Client: Two chains to work from. The target is a PAS domain-containing protein from Parvibaculaceae: MPDGKSKSDESTSTPARIKPVDALEQAQTKSALAFWQSNASQGSLPHAHLIDPAVLRELLPNIVLIDVIWPDGTLDDAAVPQDFRYRLIGGHSAETHDANLTGTLVSDLSGFGESYSEVMMGFYRSICAQKAPVAAGGTLAIIGKGYRDFEAIYLPFTETGEHVDRLMAAVVYL
The binder is a 68-residue minibinder, and this is the starting reference: QSESDEREKALLKRFGLPFLRNLMRSPKMREMFSKMSDDEIVEYLAKFFNSDKPEVFREILRIYREQQ

In silico complex, binder last:
Amino acid sequence: MPDGKSKSDESTSTPARIKPVDALEQAQTKSALAFWQSNASQGSLPHAHLIDPAVLRELLPNIVLIDVIWPDGTLDDAAVPQDFRYRLIGGHSAETHDANLTGTLVSDLSGFGESYSEVMMGFYRSICAQKAPVAAGGTLAIIGKGYRDFEAIYLPFTETGEHVDRLMAAVVYL
Amino acid sequence: QSESDEREKALLKRFGLPFLRNLMRSPKMREMFSKMSDDEIVEYLAKFFNSDKPEVFREILRIYREQQ
């Protein structure tokens, strides 16, 4: 995950250097984007049920799945996601950060810095508003491992056809 | 080179303005930014996006404030 898991370094560089999707360099991020594109139709978001571990087999260690939690009730055009929950964190991300945040709410990431949860909330909300892939790269300081460059692609999926209900990130640590 | 720069600036503007709007929905973030100068806010945003183009974030901040 681009969020870093370091408990002791609030100044860890962020992973959000936004770049065009056609500037992706890593095979895994390109494959994830291609999967999304092949399942998006006529300006519609791909359905989240298409995310199948058997289909994504070789990519799965690089995958992070995030559930989007919307407010209860009828949503108007100004509504934004209330929170996000990590549904699955692939082994490469868990090993790289020496932590597995599966099941954790983004609002509960207080241990990663004073504003970290708010920043990540804003980032994920912006992807949900864009309803399109977001490519990113950057450098992370990982305690005990030095600095790691990474490349990521964030891919929005829907359950209902009306808004983003799941985010899939493919992340490659370089 | 300048074409690539213009693409990157356009992308940052397109994503960065919604990001700032969503960030400012947090009372905690509004409180933090209220104690910062415009230069400090621009630097904060540029650091988050790991960007060497602070002029984009100054424009984003300007547009955000015009819409308030």
């Amino acid at each position: 995950m681009p969020d870093g898991k370091s408990k002791s370094d609030e100044s860890t560089s962020t992973p959000a250097r936004i770049k065009p999707v056609d500037a992706l360099e890593q095979a895994q991020t390109k494959s994830a984007l291609a999967f999304w594109q092949s399942n998006a139709s006529q300006g519609s978001l791909p359905h989240a049920h298409l995310i199948d571990p058997a289909v994504l087999r070789e990519l799965l260690p690089n995958i992070v799945l995030i559930d989007v939690i919307w407010p209860d009730g009828t949503l108007d055009d100004a509504a934004v996601p209330q929170d996000f929950r990590y549904r699955l964190i692939g082994g490469h991300s868990a090993e790289t950060h020496d932590a597995n945040l599966t099941g954790t709410l983004v609002s509960d990431l207080s241990g990663f810095g004073e504003s970290y949860s708010e920043v990540m909330m804003g980032f994920y909300r912006s992807i949900c508003a864009q309803k399109a892939p977001v490519a990113a790269g950057g450098t992370l300081a990982i305690i005990g491992k030095g600095y790691r460059d990474f490349e990521a692609i964030y891919l929005p999926f829907t359950e209902t056809g009306e808004h983003v209900d799941r985010l899939m990130a493919a992340v490659v640590y370089l | 080179q300048s074409e690539s720069d213009e693409r990157e600036k356009a992308l940052l503007k397109r994503f960065g303005l919604p990001f700032l709007r969503n960030l400012m929905r947090s009372p905690k973030m509004r409180e933090m930014f209220s104690k910062m100068s415009d230069d400090e806010i621009v630097e904060y945003l540029a650091k988050f996006f790991n960007s060497d183009k602070p002029e984009v974030f100054r424009e984003i901040l300007r547009i955000y404030r015009e819409q308030q």
Where does the one sit on the other?

Consultant: The modelled site on the target combines a loop, T14 to P20, with a helix running from about E118 to Q130. D22, V134 and the loop residues A78, V80, E114 and S115 complete it. Most of the binder's contacts come from its helix 1. There, F15 sits in a greasy patch made by the target's I18, F123, I127 and V134, and F19 lies against V119, G122 and F123. Helix 2 adds K28 and M29 near the target's E114 and E118, and helix 3 brings Y44, F48 and F49 to V119, F123 and I18.

Client: How far can the answers be trusted?

Consultant: Poses and rankings alike are computer predictions, and no experiment has checked which way any mutation shifts binding. Whether any of these designs really binds is unknown. Each variant is compared with the reference, and it replaces the reference only if it ranks better.

Client: Start with L23I, R25K and K28E together. What do the old residues do?

Consultant: In helix 1, L23 lies against the target's E118 and V119, while R25 touches V80 with its positive charge close to that of R125. In helix 2, K28 hydrogen-bonds through its side chain to the backbone of E114. The triple variant is a much poorer predicted binder, so the reference stays. The model finds no reliable placement for it, so there are no new contacts to read. K28E probably hurts by setting an acid beside the target's acidic E114, but the three mutations are not separated.

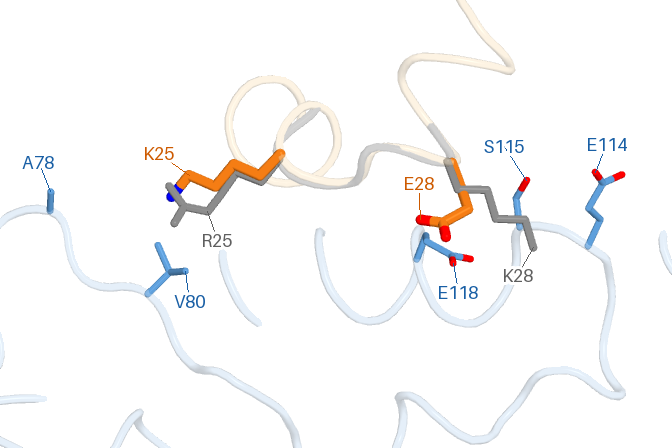
Close-up of K28E and R25K, with the variant laid onto the earlier design's pose, old side chains in gray, new ones in orange and the target's A78, V80, E114, S115 and E118 in blue. Only one of the repeated predictions is pictured each time, with dashes for its possible hydrogen bonds; only those that persist from model to model count as bonds in the text.

Client: Next, F15S with K28R and F49W. F15 is the one in the greasy patch, K28 holds E114, and F49 in helix 3 rests on the target's I18.

Consultant: By the score this variant is far inferior to the reference, which is kept. Again the binding pose is not predicted with any confidence. The likeliest weak point is F15S, which swaps a large aromatic ring for a small polar group among greasy target residues. K28R at least keeps the positive charge. Still, the blame cannot be assigned from this variant alone.

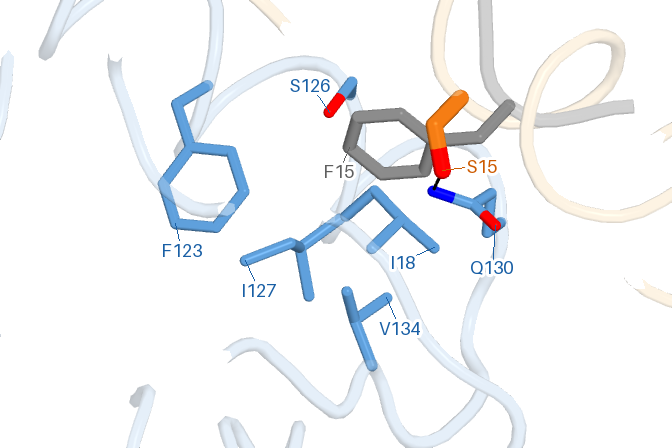
Close-up of F15S beside the target's I18, F123, S126, I127, Q130 and V134.

Client: Now a single mutation near the start of helix 1: R7K. What does R7 hold?

Consultant: It touches the target's P20 and forms a salt bridge with D22. R7K is predicted to be damaging, though less so than the two variants before it, and the reference is unchanged. Oddly, K7 keeps both the P20 contact and the salt bridge, so the contacts don't explain the drop.

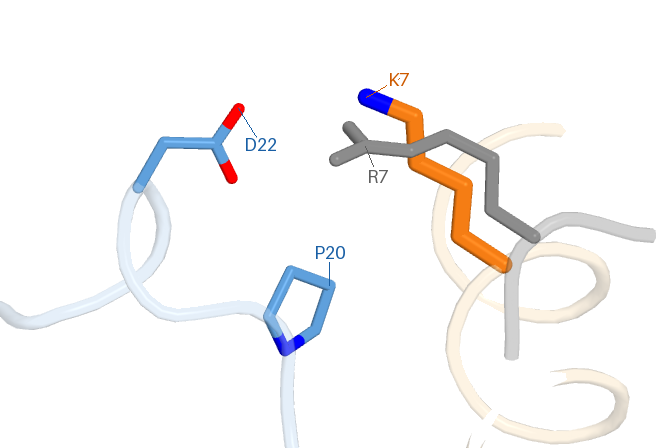
Close-up of R7K beside the target's P20 and D22.

Client: What about F15Y, K28D and F48M at once? F48, in helix 3, touches the target's A16, V119 and F123.

Consultant: F15 and K28 still have the roles described above, in the greasy patch and at E114. The variant is a much poorer predicted binder, and the reference carries on. No trustworthy pose emerges. K28D puts a negative charge near E114, and F15Y brings a hydroxyl into a greasy patch; either could plausibly hurt, but they were changed together.

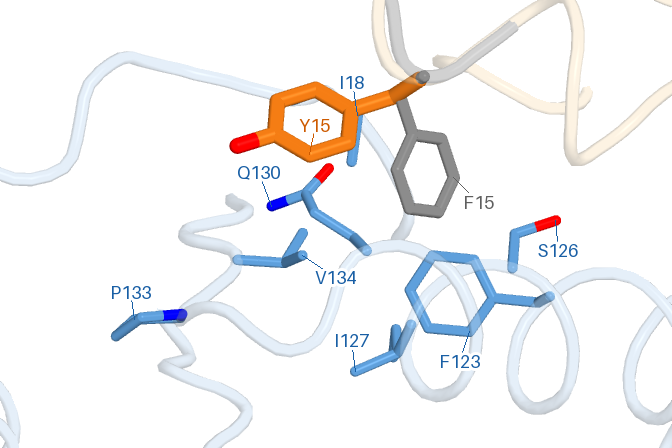
Close-up of F15Y, with the variant laid onto the earlier design's pose, beside the target's I18, F123, S126, I127, Q130, P133 and V134.

Client: K47F, then. Does K47 in helix 3 do much?

Consultant: Very little: it only brushes the target's S11 and T14. Even so, K47F is predicted to be strongly damaging, and the reference stays. F47 grazes P15 instead, and N50 loses its contact with the target's R17. R25 also moves away from the like charge of R125, which ought to help if anything. Changes this small don't account for so large a drop.

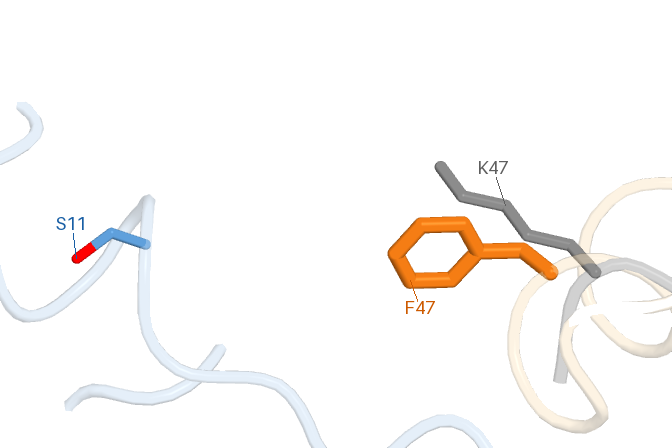
Close-up of K47F beside the target's S11.

Client: Another triple: R25F, F48H and N50E. R25 sits by V80 and R125, F48 by A16, V119 and F123, and N50, in the loop after helix 3, by R17.

Consultant: That variant is far inferior by the score, and the reference holds. The model cannot place it reliably. An acid at position 50 should suit the target's basic R17, so F48H, which puts a more polar ring against greasy residues, is a likelier source of trouble. That remains a guess, since nothing here isolates it.

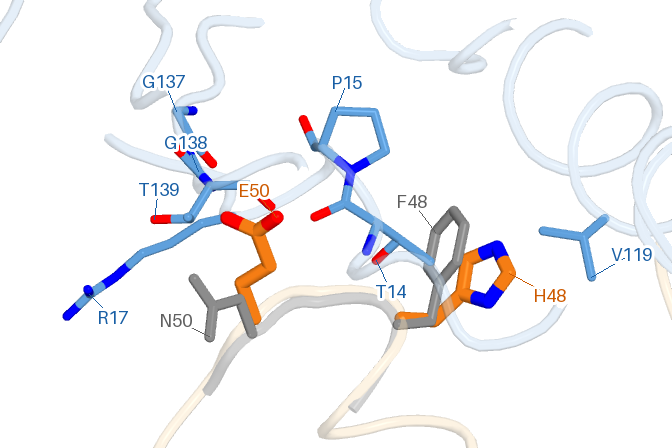
Close-up of F48H and N50E, with the variant laid onto the earlier design's pose, beside the target's T14, P15, R17, V119, G137, G138 and T139.

Client: L11V trims a helix 1 side chain that touches the target's I18, K19 and P20. What happens?

Consultant: It is a better predicted binder, and the reference now carries V11. The contacts alone would not suggest it: V11 keeps only P20, and N50 lets go of R17. The backbone hydrogen bond to the target's S126 passes from F19 to F15. The reason for the gain is unclear.

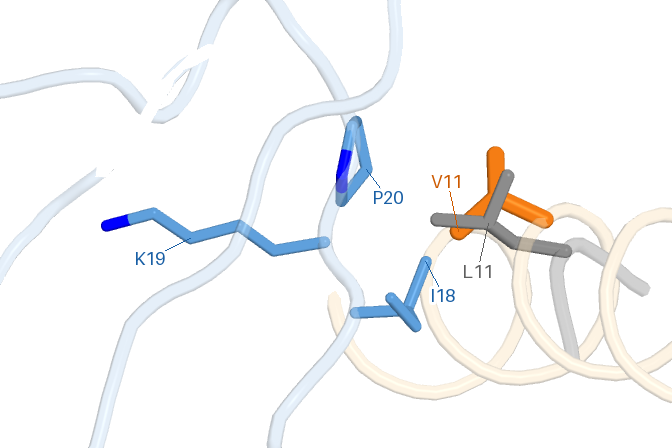
Close-up of L11V beside the target's I18, K19 and P20.

Client: On that new reference, R14T. What does R14 in helix 1 reach?

Consultant: Only the edge of the target's Q130. Yet R14T makes a much poorer predicted binder, and the reference with V11 is retained. The model loses confidence in how the variant docks. So slight a contact doesn't explain that.

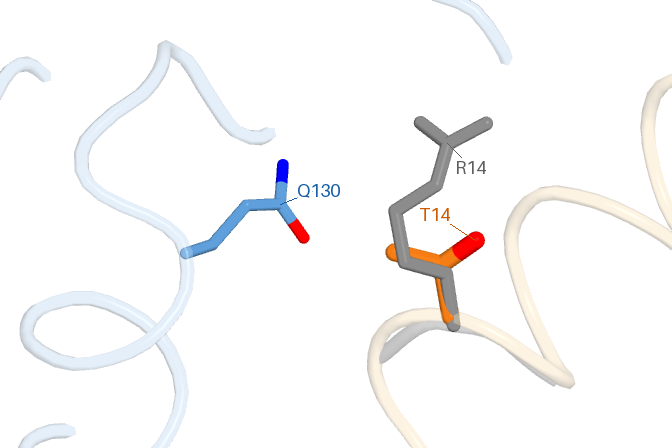
Close-up of R14T, with the variant laid onto the earlier design's pose, beside the target's Q130.

Client: R7K returns, this time with P18L and S51P. R7 still holds P20 and D22. And the other two?

Consultant: P18, in helix 1, touches the target's S126; S51, in the loop after helix 3, has no steady contact. Together the three mutations are predicted to be highly advantageous, and the reference now carries K7, V11, L18 and P51. K7 keeps its salt bridge with D22. L18 touches S126 and Q130, and its backbone hydrogen-bonds to S126, as does that of F19; N22 gains a hydrogen bond there too. P51 just grazes R17. On the other side, E8 loses a salt bridge with R17, and F48 loses F123. Proline limits backbone hydrogen bonding, so P18L may well contribute, but the credit belongs to the set.

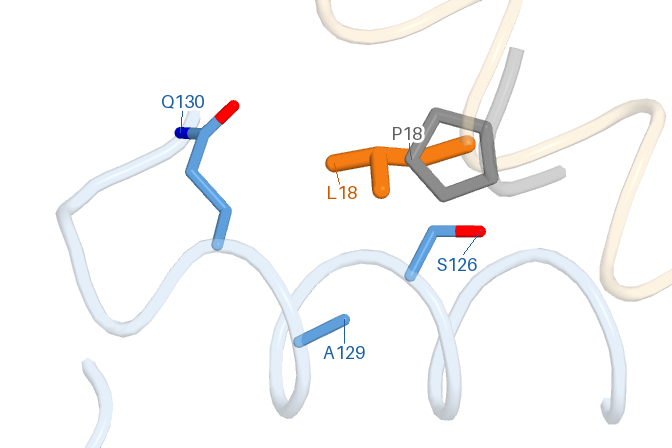
Close-up of P18L beside the target's S126, A129 and Q130.

Client: Y44F removes one hydroxyl in helix 3. What does Y44 touch?

Consultant: It lightly touches the target's S115 and V119. Y44F is tolerated, with no real predicted change, so the reference keeps Y44. F44 rests more firmly on V119. The hydroxyl seems to matter little here.

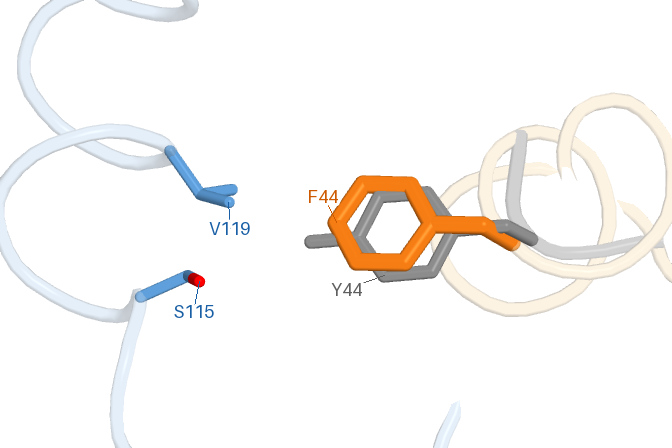
Close-up of Y44F beside the target's S115 and V119.

Client: F19T, N22E and K28N together? F19 lies along V119, G122 and F123, and N22 touches G122 and R125 and hydrogen-bonds to S126.

Consultant: K28, for its part, now makes only light contact with E114, S115 and E118. The variant is a far poorer predicted binder, and the reference stands. The binder is placed differently on the target: T19 skims L88 and T102, E22 forms a salt bridge with R87, and N28 hydrogen-bonds to D52. Losing the large aromatic F19 may help to unseat the original pose, though the three changes are not separated.

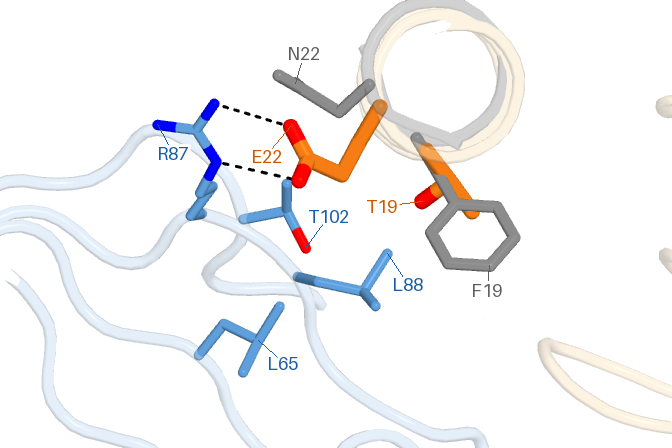
Close-up of N22E and F19T, with the old binder laid onto the new pose, beside the target's L65, R87, L88 and T102.

Client: L23R places a positive charge where L23 touches the target's E118 and V119. Does the acid at E118 welcome it?

Consultant: Not enough: L23R is predicted to be severely damaging, and the reference is unchanged. R23 does form a salt bridge with E118, and R25 gains a side-chain hydrogen bond to the backbone of A78. But position 23 no longer touches V119, L18 loses its backbone hydrogen bond to S126, and M29 leaves E118. The new charge pair probably doesn't repay the lost greasy contact.

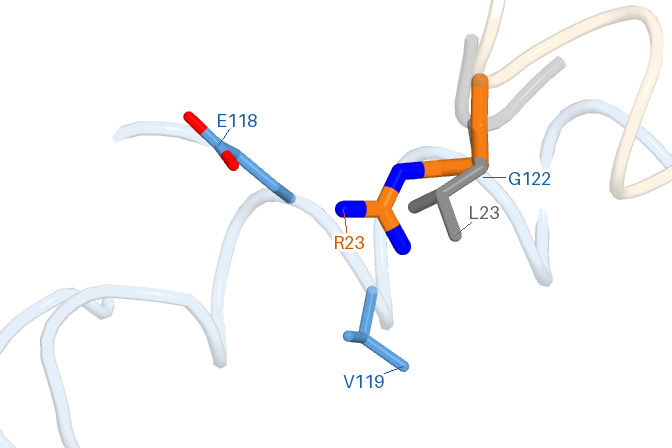
Close-up of L23R beside the target's E118, V119 and G122.

Client: F15Y again, but alone. F15 still fills the patch of I18, F123, S126, I127 and V134?

Consultant: It does, and F15Y by itself is far inferior by the score, so the reference keeps F15. The whole pose shifts: Y15 now meets the target's P15, A16, V119 and I142, with a side-chain hydrogen bond to the backbone of A16. The added hydroxyl is probably unwelcome in the original greasy patch.

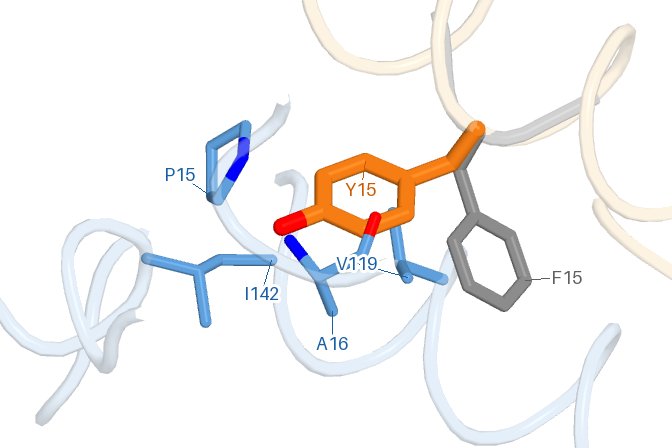
Close-up of F15Y, with the old binder laid onto the new pose, beside the target's P15, A16, V119 and I142.

Client: F49L, in helix 3. F49 touches the target's I18 and F123 and shares a backbone-to-backbone hydrogen bond with I18.

Consultant: F49L is a better predicted binder, and L49 joins the reference. It keeps all of those contacts. Y44 now rests on V119 and N50 on R17, while L23 gives up V119. A smaller greasy side chain may simply fit better here.

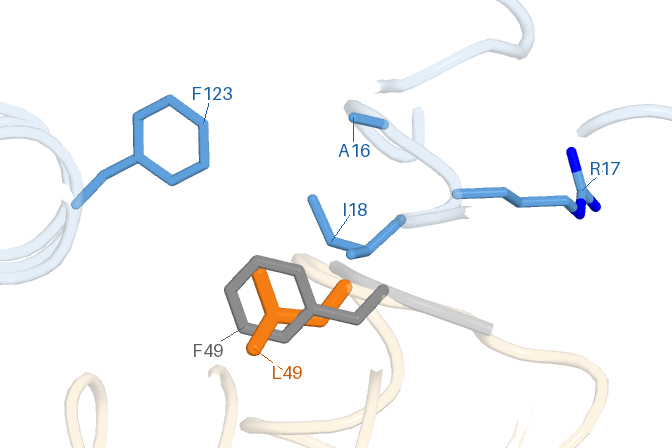
Close-up of F49L beside the target's A16, R17, I18 and F123.

Client: And L12K? L12, in helix 1, rests on the target's I18.

Consultant: L12K is predicted to be very damaging, and the reference keeps L12. K12 still touches I18, but L49 loses F123 and N50 loses R17. A charged side chain is probably a poor partner for greasy I18.

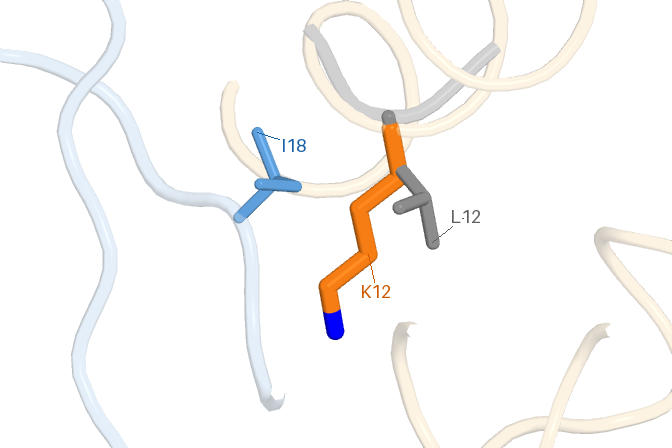
Close-up of L12K beside the target's I18.

Client: Which design is the overall best, then?

Consultant: The reference carrying R7K, L11V, P18L, F49L and S51P, which ranks far better than the start: QSESDEKEKAVLKRFGLLFLRNLMRSPKMREMFSKMSDDEIVEYLAKFLNPDKPEVFREILRIYREQQ

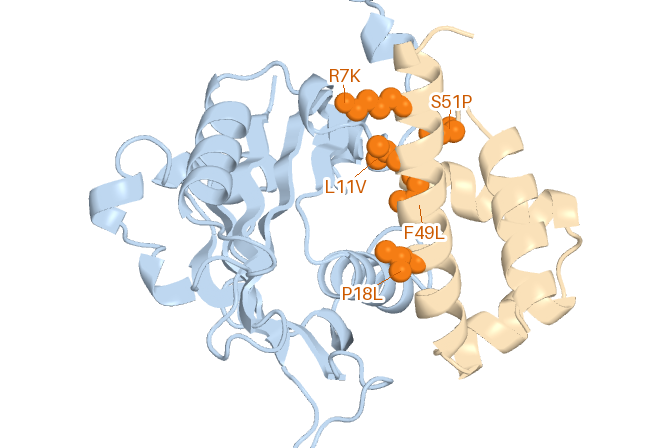
The whole final complex, with the target in pale blue, the binder in pale orange and the side chains that differ from the start as orange spheres.

Client: So what does this target want from a binder?

Consultant: The predictions favor a greasy helix 1 face. F15 is the clearest case: tyrosine fails there even alone, and the variant with serine fails too. L12 and L23 should also stay greasy, since a positive charge at either is predicted to be damaging, even when it pairs with the target's E118. F19 looks valuable against V119, G122 and F123, but it was only changed alongside others.

Client: And around that core?

Consultant: Valine is favored at 11 and leucine at 49, while position 44 accepts tyrosine or phenylalanine. Leucine at 18 comes from a successful set, so its own share is unknown. Position 7 needs a positive charge for the target's D22; lysine ranked worse alone but sits in the best design. K28 suits the acidic surroundings of E114, and every variant that changed it did poorly, though never on its own. R14 and K47 are best left alone, for reasons the contacts don't show. Above all, avoid polar or charged groups facing I18, V119 and F123.